# Fitting a nanobody to an acidic helical surface

A surface crowded with carboxylates poses a chemical problem: water already solvates it well, so a binder must replace the hydrogen bonds it displaces while reaching the nonpolar side chains between the charges. Our target, a DUF4259 domain-containing protein from Corynebacterium, presents such a surface. Every structure and verdict here reflects a computer model's picture of the interface rather than a laboratory measurement.

Target sequence: MSGWEAEVFEVESNIDLLDELADLDSESIVEEVSDLVRIAAEQGAQAEEQDNAQLAATLLAIWAGAPFSDRELAQDYPFILGLRGRGEEDIREIAAGLLEQVESDEDLDAYIEALS

Starting nanobody: QVQLQESGGGTVQPGGSLKLSCSAAPERLSSIRSAGWFRQAPGQEREFVAGIRWIAGSTYYADSVKGRFTISRDNAMNAVYLQMNSVKAEDTAVYYCAAAGRLLLVSFEELYDYWGQGTQVTVSS

Backbone model:
């Protein structure tokens, strides 16, 4: 498990977002995740919602080919790995921009490179 | 046409409590993913008060109301509540209920699809 994976997926508000997404069909999951990224980039996320924007951008990165190693989460939330290949190019560019702004000690290069 | 309707507004003394309610009428929304309360005092822009994500029930509050206000929802009735405790003069405003069928950054008013007409809360001694 990468340090970034642990940092972003262990936040309580991000687990809550995964639960919200799990109730949707695959097309709706992609749409909502993409819209969260777009809105956060255009409007800025407040501190209490910044974690959700980072999770959404990370999901898009995973779907674009970034690694994900937590097998228990993958079983609990099959869409994390099940939507590989999804995500439009314009949304991927926006997601990369959001991740480039993250202030973390962890290395995000694999995620940003996948989105490029 | 679905419309949200607020109720429970009125006059309350500083330090008092009031509970606002919001529901869809005449029909329920097909699905709600986010709901929130906003308020507007005379001459000011409308500001975020509290928001809730429907499925997980995660709640979010403006700093000015944290610890004093509580948002909650009733899944069966598609209803949203705002419990206002320890109210202050600065809480005087028209309170608006809002809802959306999408996962939102709940503090961004422009992203809500449905709005109520507002209910007046007046805090006076």

Numbering runs sequentially along each chain, without an antibody scheme. Every swap is made in the best nanobody so far, the incumbent, and judged against it.

## The CDR2 and CDR3 loops

What happens if we change isoleucine 55 to arginine, leucine 104 to glycine and phenylalanine 108 to alanine? In CDR2, Ile55 rests on target Glu20 and makes a backbone hydrogen bond to it. In CDR3, Leu104 grazes target Leu36 and Glu49, while Phe108 lies against target Gln43.

Prediction: The calculation favors this design, which becomes the incumbent. Arg55 forms a salt bridge with target Asp23, and the two small residues make only light contact. Framework Phe48 and Tyr61 now reach target Gln46 and Glu48, although several CDR3 contacts disappear. Trimming the loop may let the nanobody settle differently, but no single swap can take the credit.

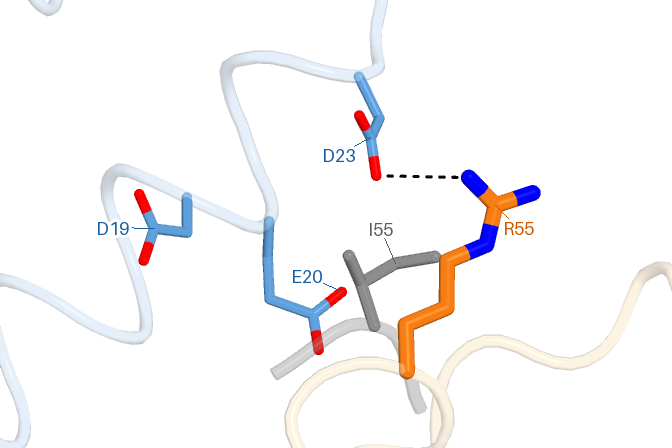
Isoleucine 55 to arginine near target Glu20 and Asp23, with the old side chain gray, the new one orange and target residues blue. These views use one predicted model apiece and draw its polar contacts as dashes; only those that persist from model to model count as bonds in the text.

How about alanine 56 to arginine with leucine 103 to isoleucine? Ala56 sits against target Asp16 and Glu20. Leu103 covers target Glu20 and Leu21, with a backbone hydrogen bond to Glu32.

Prediction: The pair is favored and carried forward. Arg56 lies along target Asp19 and Glu20, while Ile103 keeps the backbone bond. Added positive charge plausibly suits these acids, though its effect is not isolated.

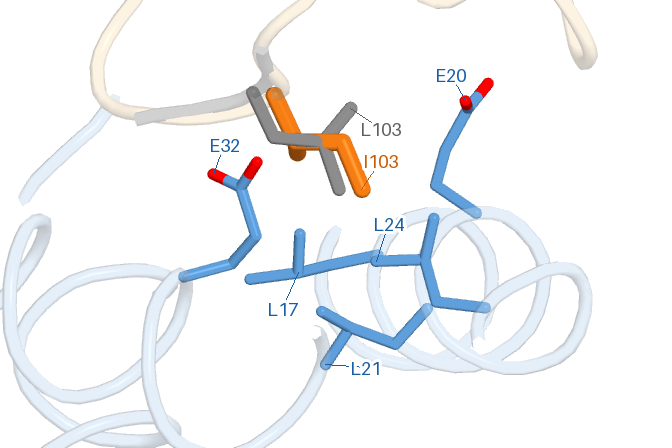
Leucine 103 to isoleucine among target Glu20, Leu21 and Glu32.

What follows from tyrosine 60 to tryptophan and alanine 108 to glycine? Tyr60 leans on target Glu48 and Glu49 and hydrogen-bonds to Asn52. Ala108 brushes target Ile39 and Gln43.

Prediction: This design is disfavored, so the incumbent stays. Trp60 retains the packing but loses the bond to Asn52, and neighboring Tyr61 loses its backbone bond to target Glu48. The tyrosine hydroxyl may matter more than extra ring surface, although Gly108 could also contribute.

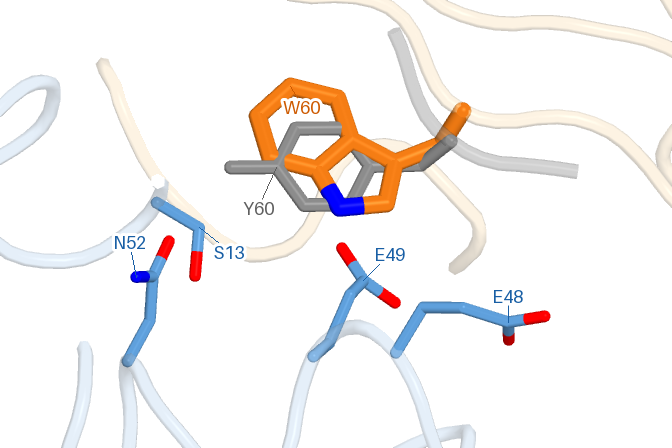
Tyrosine 60 to tryptophan beside target Glu48, Glu49 and Asn52.

What do you expect from arginine 53 to glutamine with glycine 104 to proline? Arg53 touches target Glu20, pairs with Glu49 and hydrogen-bonds to Asn52. Gly104 skims target Glu32, Leu36 and Glu49.

Prediction: The calculation strongly disfavors the design, and it is dropped. The nanobody cannot be placed reliably, leaving no new contacts to read. Lost charge, a constrained CDR3 backbone or both may be responsible.

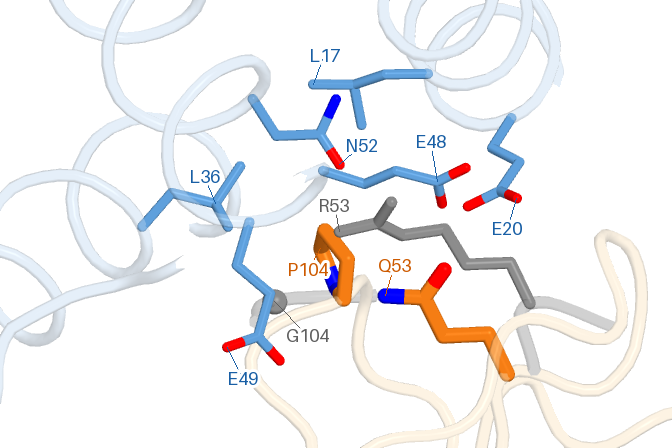
Arginine 53 to glutamine and glycine 104 to proline, with target Glu20, Leu36, Glu49 and Asn52.

## Around target Asp16, Asp23 and Glu49

What does arginine 55 to asparagine do? The incumbent's Arg55 has a salt bridge to target Asp23, a hydrogen bond to the backbone of Asp19, and a bond from its own backbone to Glu20.

Prediction: The calculation is indifferent, and Arg55 stays. Asn55 hydrogen-bonds to Asp23, suggesting that a charge is dispensable here.

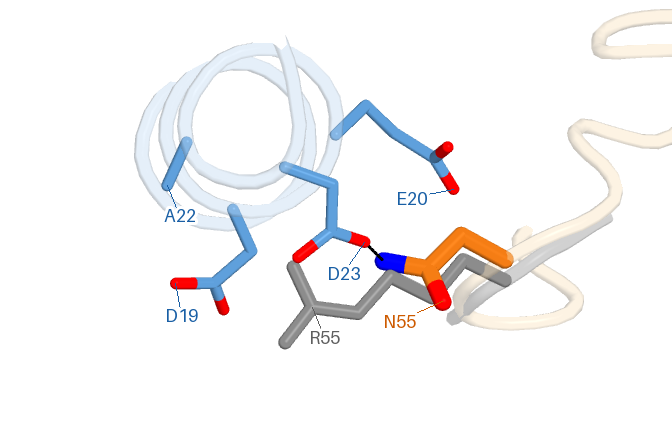
Arginine 55 to asparagine near target Asp19, Glu20 and Asp23.

And serine 58 to threonine? Ser58, in CDR2, nestles against target Asp16 and hydrogen-bonds to it.

Prediction: It is roughly a tie, so serine remains. Thr58 only grazes Asp16, which suggests that this hydrogen bond contributes little.

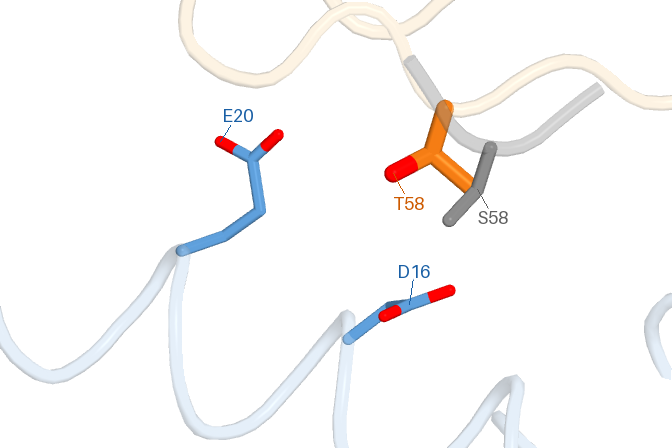
Serine 58 to threonine beside target Asp16 and Glu20.

How does arginine 55 to histidine fare, putting a ring in place of the long side chain that pairs with target Asp23?

Prediction: Neither favored nor disfavored, it leaves the incumbent in place. His55 scarcely reaches target Glu20 and Asp23, while binder Arg33 gains a salt bridge to target Glu32. Either that compensates or the original bridge is worth little.

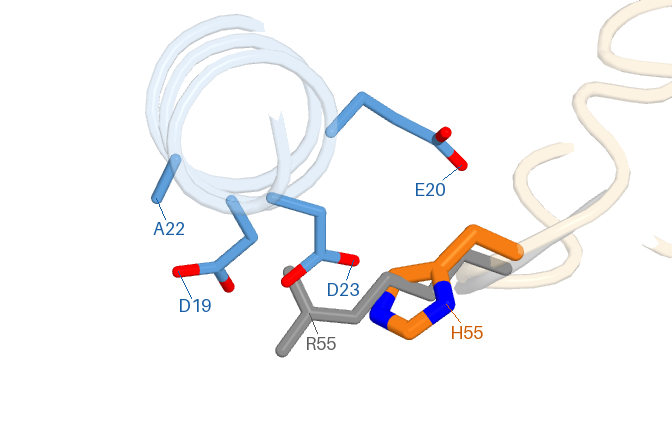
Arginine 55 to histidine near target Glu20 and Asp23.

What if we combine arginine 33 to lysine with serine 107 to glycine? Arg33, in CDR1, currently just brushes target Asp23 and Leu24. Ser107 meets target Gln46 and bonds to Glu49 through both backbone and side chain.

Prediction: The result is about level, and neither swap is kept. Lys33 lightly touches target Leu24 and Glu32, and Gly107 preserves the backbone bond. Retaining that bond and the positive charge may be enough.

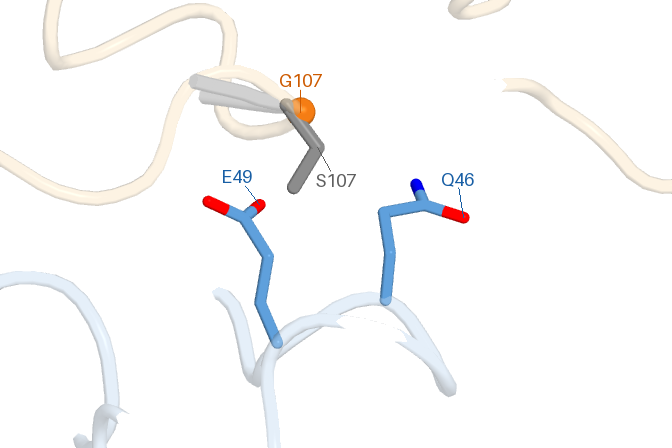
Serine 107 to glycine beside target Gln46 and Glu49.

Where do arginine 55 to leucine and valine 106 to leucine take us? Arg55 engages target Asp19, Glu20 and Asp23, while Val106 makes a backbone bond to target Glu49.

Prediction: Favored by the calculation, this becomes the incumbent. Leu55 rests on Glu20, and both positions keep their backbone bonds. Leucine may suit the nonpolar stem of that glutamate, but Leu106 could contribute in ways the contacts do not show.

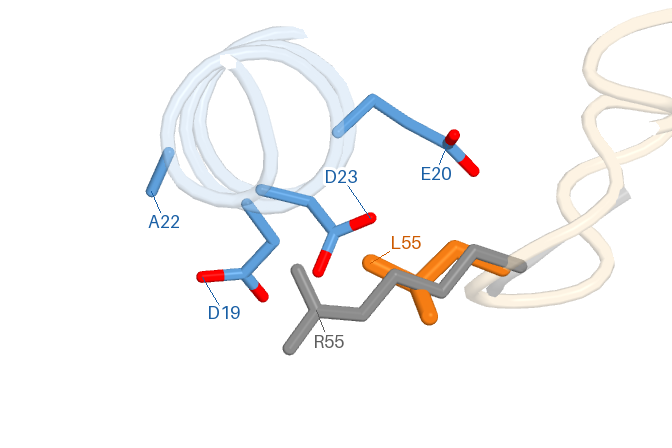
Arginine 55 to leucine near target Asp19, Glu20 and Asp23.

What comes of arginine 33 to glycine with leucine 55 to arginine? Arg33 now pairs with target Asp23 and lies against Leu24, while Leu55 covers target Glu20.

Prediction: The combination is disfavored and set aside. Gly33 makes no lasting contact, and Arg55 touches Glu20 without the backbone bond. Binder Arg102 also loses its bridge to target Glu32. Losing these polar links probably costs something, though the swaps cannot be separated.

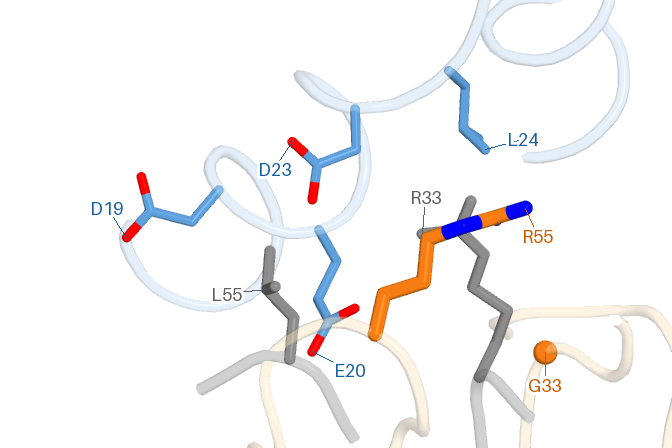
Leucine 55 to arginine and arginine 33 to glycine, with target Glu20, Asp23 and Leu24.

## Along CDR3 and its neighboring loops

How would you rate leucine 106 to alanine with serine 107 to threonine? Both old residues make backbone bonds to target Glu49, and Ser107 adds a side-chain bond there and contact with target Gln46.

Prediction: The design is strongly disfavored, and the incumbent holds. Ala106 keeps its backbone bond, whereas Thr107 keeps only the side-chain bond and presses against Gln46 and Glu49. Farther away, binder Arg33 loses its bridge to target Asp23. Threonine's branch or the missing leucine bulk may shift the loop and its neighbors.

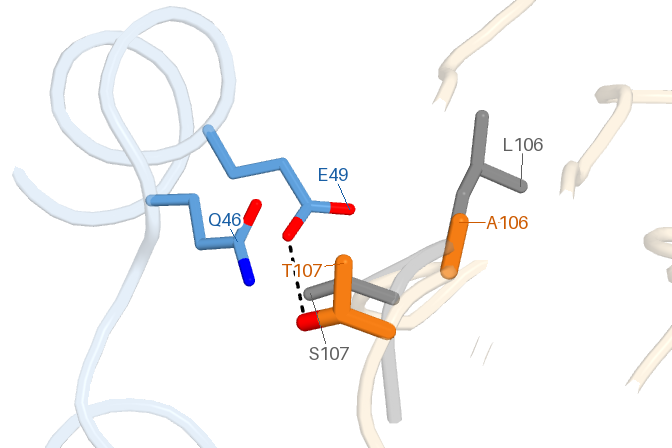
Serine 107 to threonine and leucine 106 to alanine beside target Gln46 and Glu49.

What about arginine 33 to glycine with arginine 102 to leucine? Arg33 pairs with target Asp23, and Arg102 with target Glu32 and Asp35.

Prediction: Heavily disfavored, this design is also discarded. No dependable binding arrangement emerges. A likely cause is the removal of two positive charges facing an acidic surface.

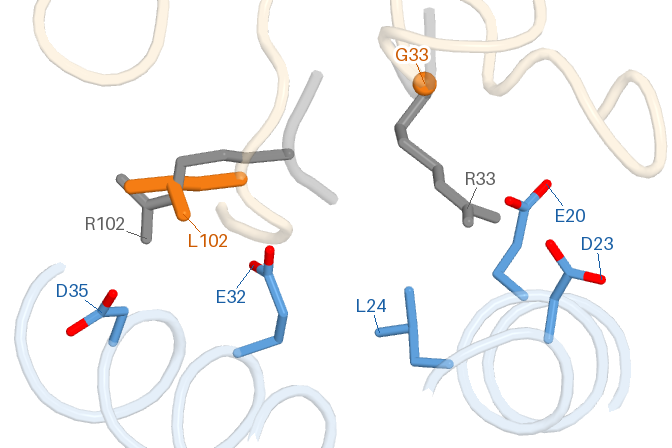
Arginine 102 to leucine and arginine 33 to glycine, overlaid on the incumbent's pose, with target Asp23, Glu32 and Asp35.

What is the effect of leucine 111 to valine? In the incumbent, this CDR3 leucine has no consistent contact with the target.

Prediction: The calculation favors the swap, and we carry it forward. Val111 only brushes target Ile39, but binder Glu110 gains a salt bridge to target Arg38, and binder Ile103 settles against target Glu32. The benefit appears indirect, perhaps through a better-seated loop.

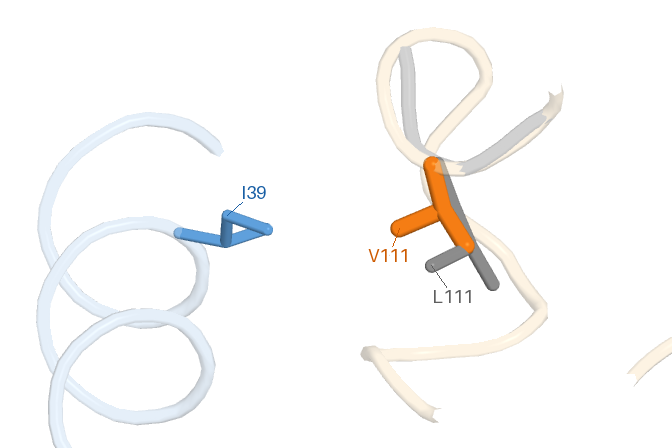
Leucine 111 to valine near target Ile39.

How does glycine 104 to proline behave alone? Gly104 makes glancing contact with target Glu32 and Leu36.

Prediction: Proline is disfavored, so glycine stays. Pro104 does lie against Leu36, so the contacts do not explain the loss. The loop may need a backbone shape that proline resists.

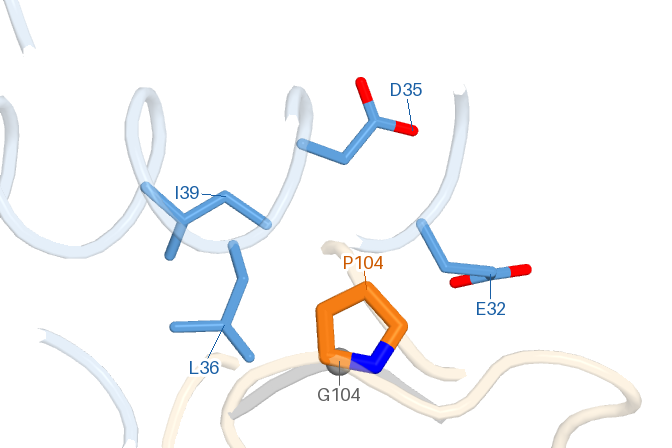
Glycine 104 to proline among target Glu32, Asp35, Leu36 and Ile39.

What happens with arginine 33 to leucine and arginine 53 to lysine? Arg33 engages target Asp23 and Leu24, while Arg53 rests on target Glu20 and bonds to Asn52.

Prediction: The calculation disfavors the pair by a wide margin, and both arginines stay. The nanobody's placement becomes uncertain. Leucine cannot form a salt bridge, and lysine lacks arginine's broad hydrogen-bonding group, so either swap could be responsible.

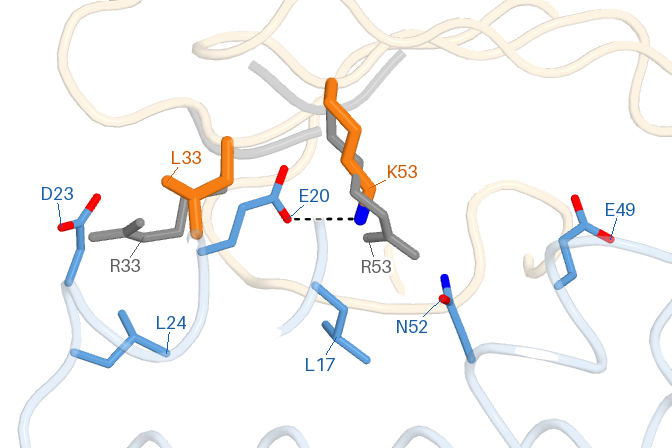
Arginine 53 to lysine and arginine 33 to leucine, with target Glu20, Asp23, Leu24 and Asn52.

What of leucine 55 to isoleucine together with glycine 104 to proline? Leu55 has packing and a backbone bond with target Glu20, and Gly104 skims target Glu32 and Leu36.

Prediction: This design is strongly disfavored and not adopted. Ile55 keeps both interactions, but Pro104 has no stable contact, and binder Ile103 trades packing on target Glu32 for Leu24. The penalty exceeds that of proline alone, suggesting that isoleucine's branching fits position 55 less well, at least alongside Pro104.

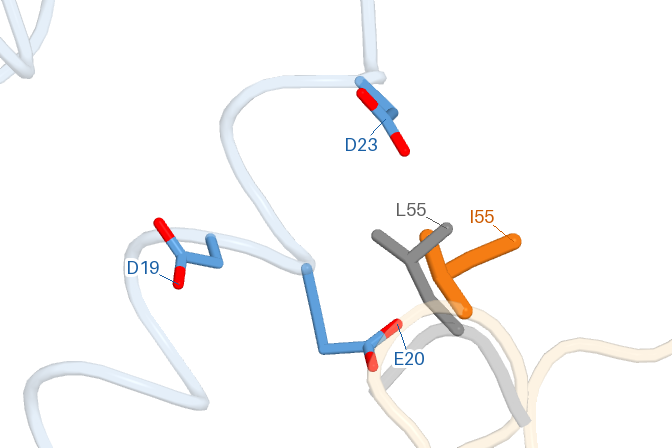
Leucine 55 to isoleucine near target Asp19, Glu20 and Asp23.

## The whole interface

The best design is the incumbent established by leucine 111 to valine, and the calculation favors it greatly over the start, with a confidently predicted interface. It differs from the start in carrying Leu55, Arg56, Ile103, Gly104, Leu106, Ala108 and Val111.

Final sequence: QVQLQESGGGTVQPGGSLKLSCSAAPERLSSIRSAGWFRQAPGQEREFVAGIRWLRGSTYYADSVKGRFTISRDNAMNAVYLQMNSVKAEDTAVYYCAAAGRIGLLSAEEVYDYWGQGTQVTVSS

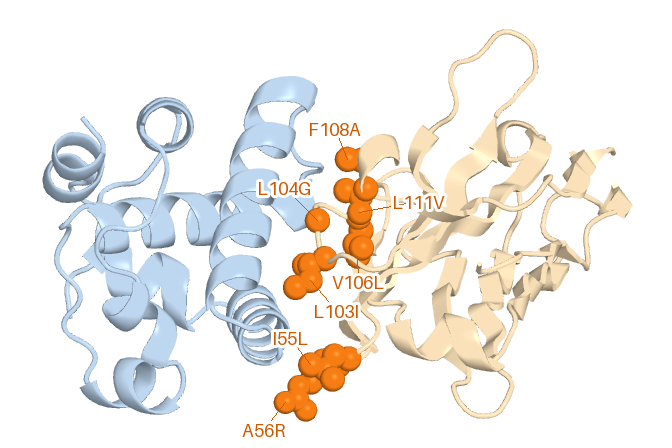
The final complex, with the target pale blue, the binder pale orange and side chains that differ from the start as orange spheres.

So what does this target want? The predictions favor arginines at binder positions 33, 53 and 56, facing target Asp23, Glu20 and Asp19 respectively, though lysine is tolerated at 33 in one design. Charge is not needed everywhere: position 55 accepts neutral residues, and the best design places leucine there.

In CDR3, the favored design sets nonpolar Ile103 against target Leu21, and Leu105, never varied, against target Leu36, Ile39 and Ala40. The backbones of binder 106 and 107 hold target Glu49, with small residues at 104 and 108 and valine at 111. From CDR2, Tyr60 supplies a ring for target Glu48 and Glu49 and a hydrogen bond for Asn52.

The predictions argue against proline at 104. Less certainly, because these swaps come in pairs, they also discourage removing the charge at 33 or 102, replacing Arg53, putting tryptophan at 60, and combining Ala106 with Thr107.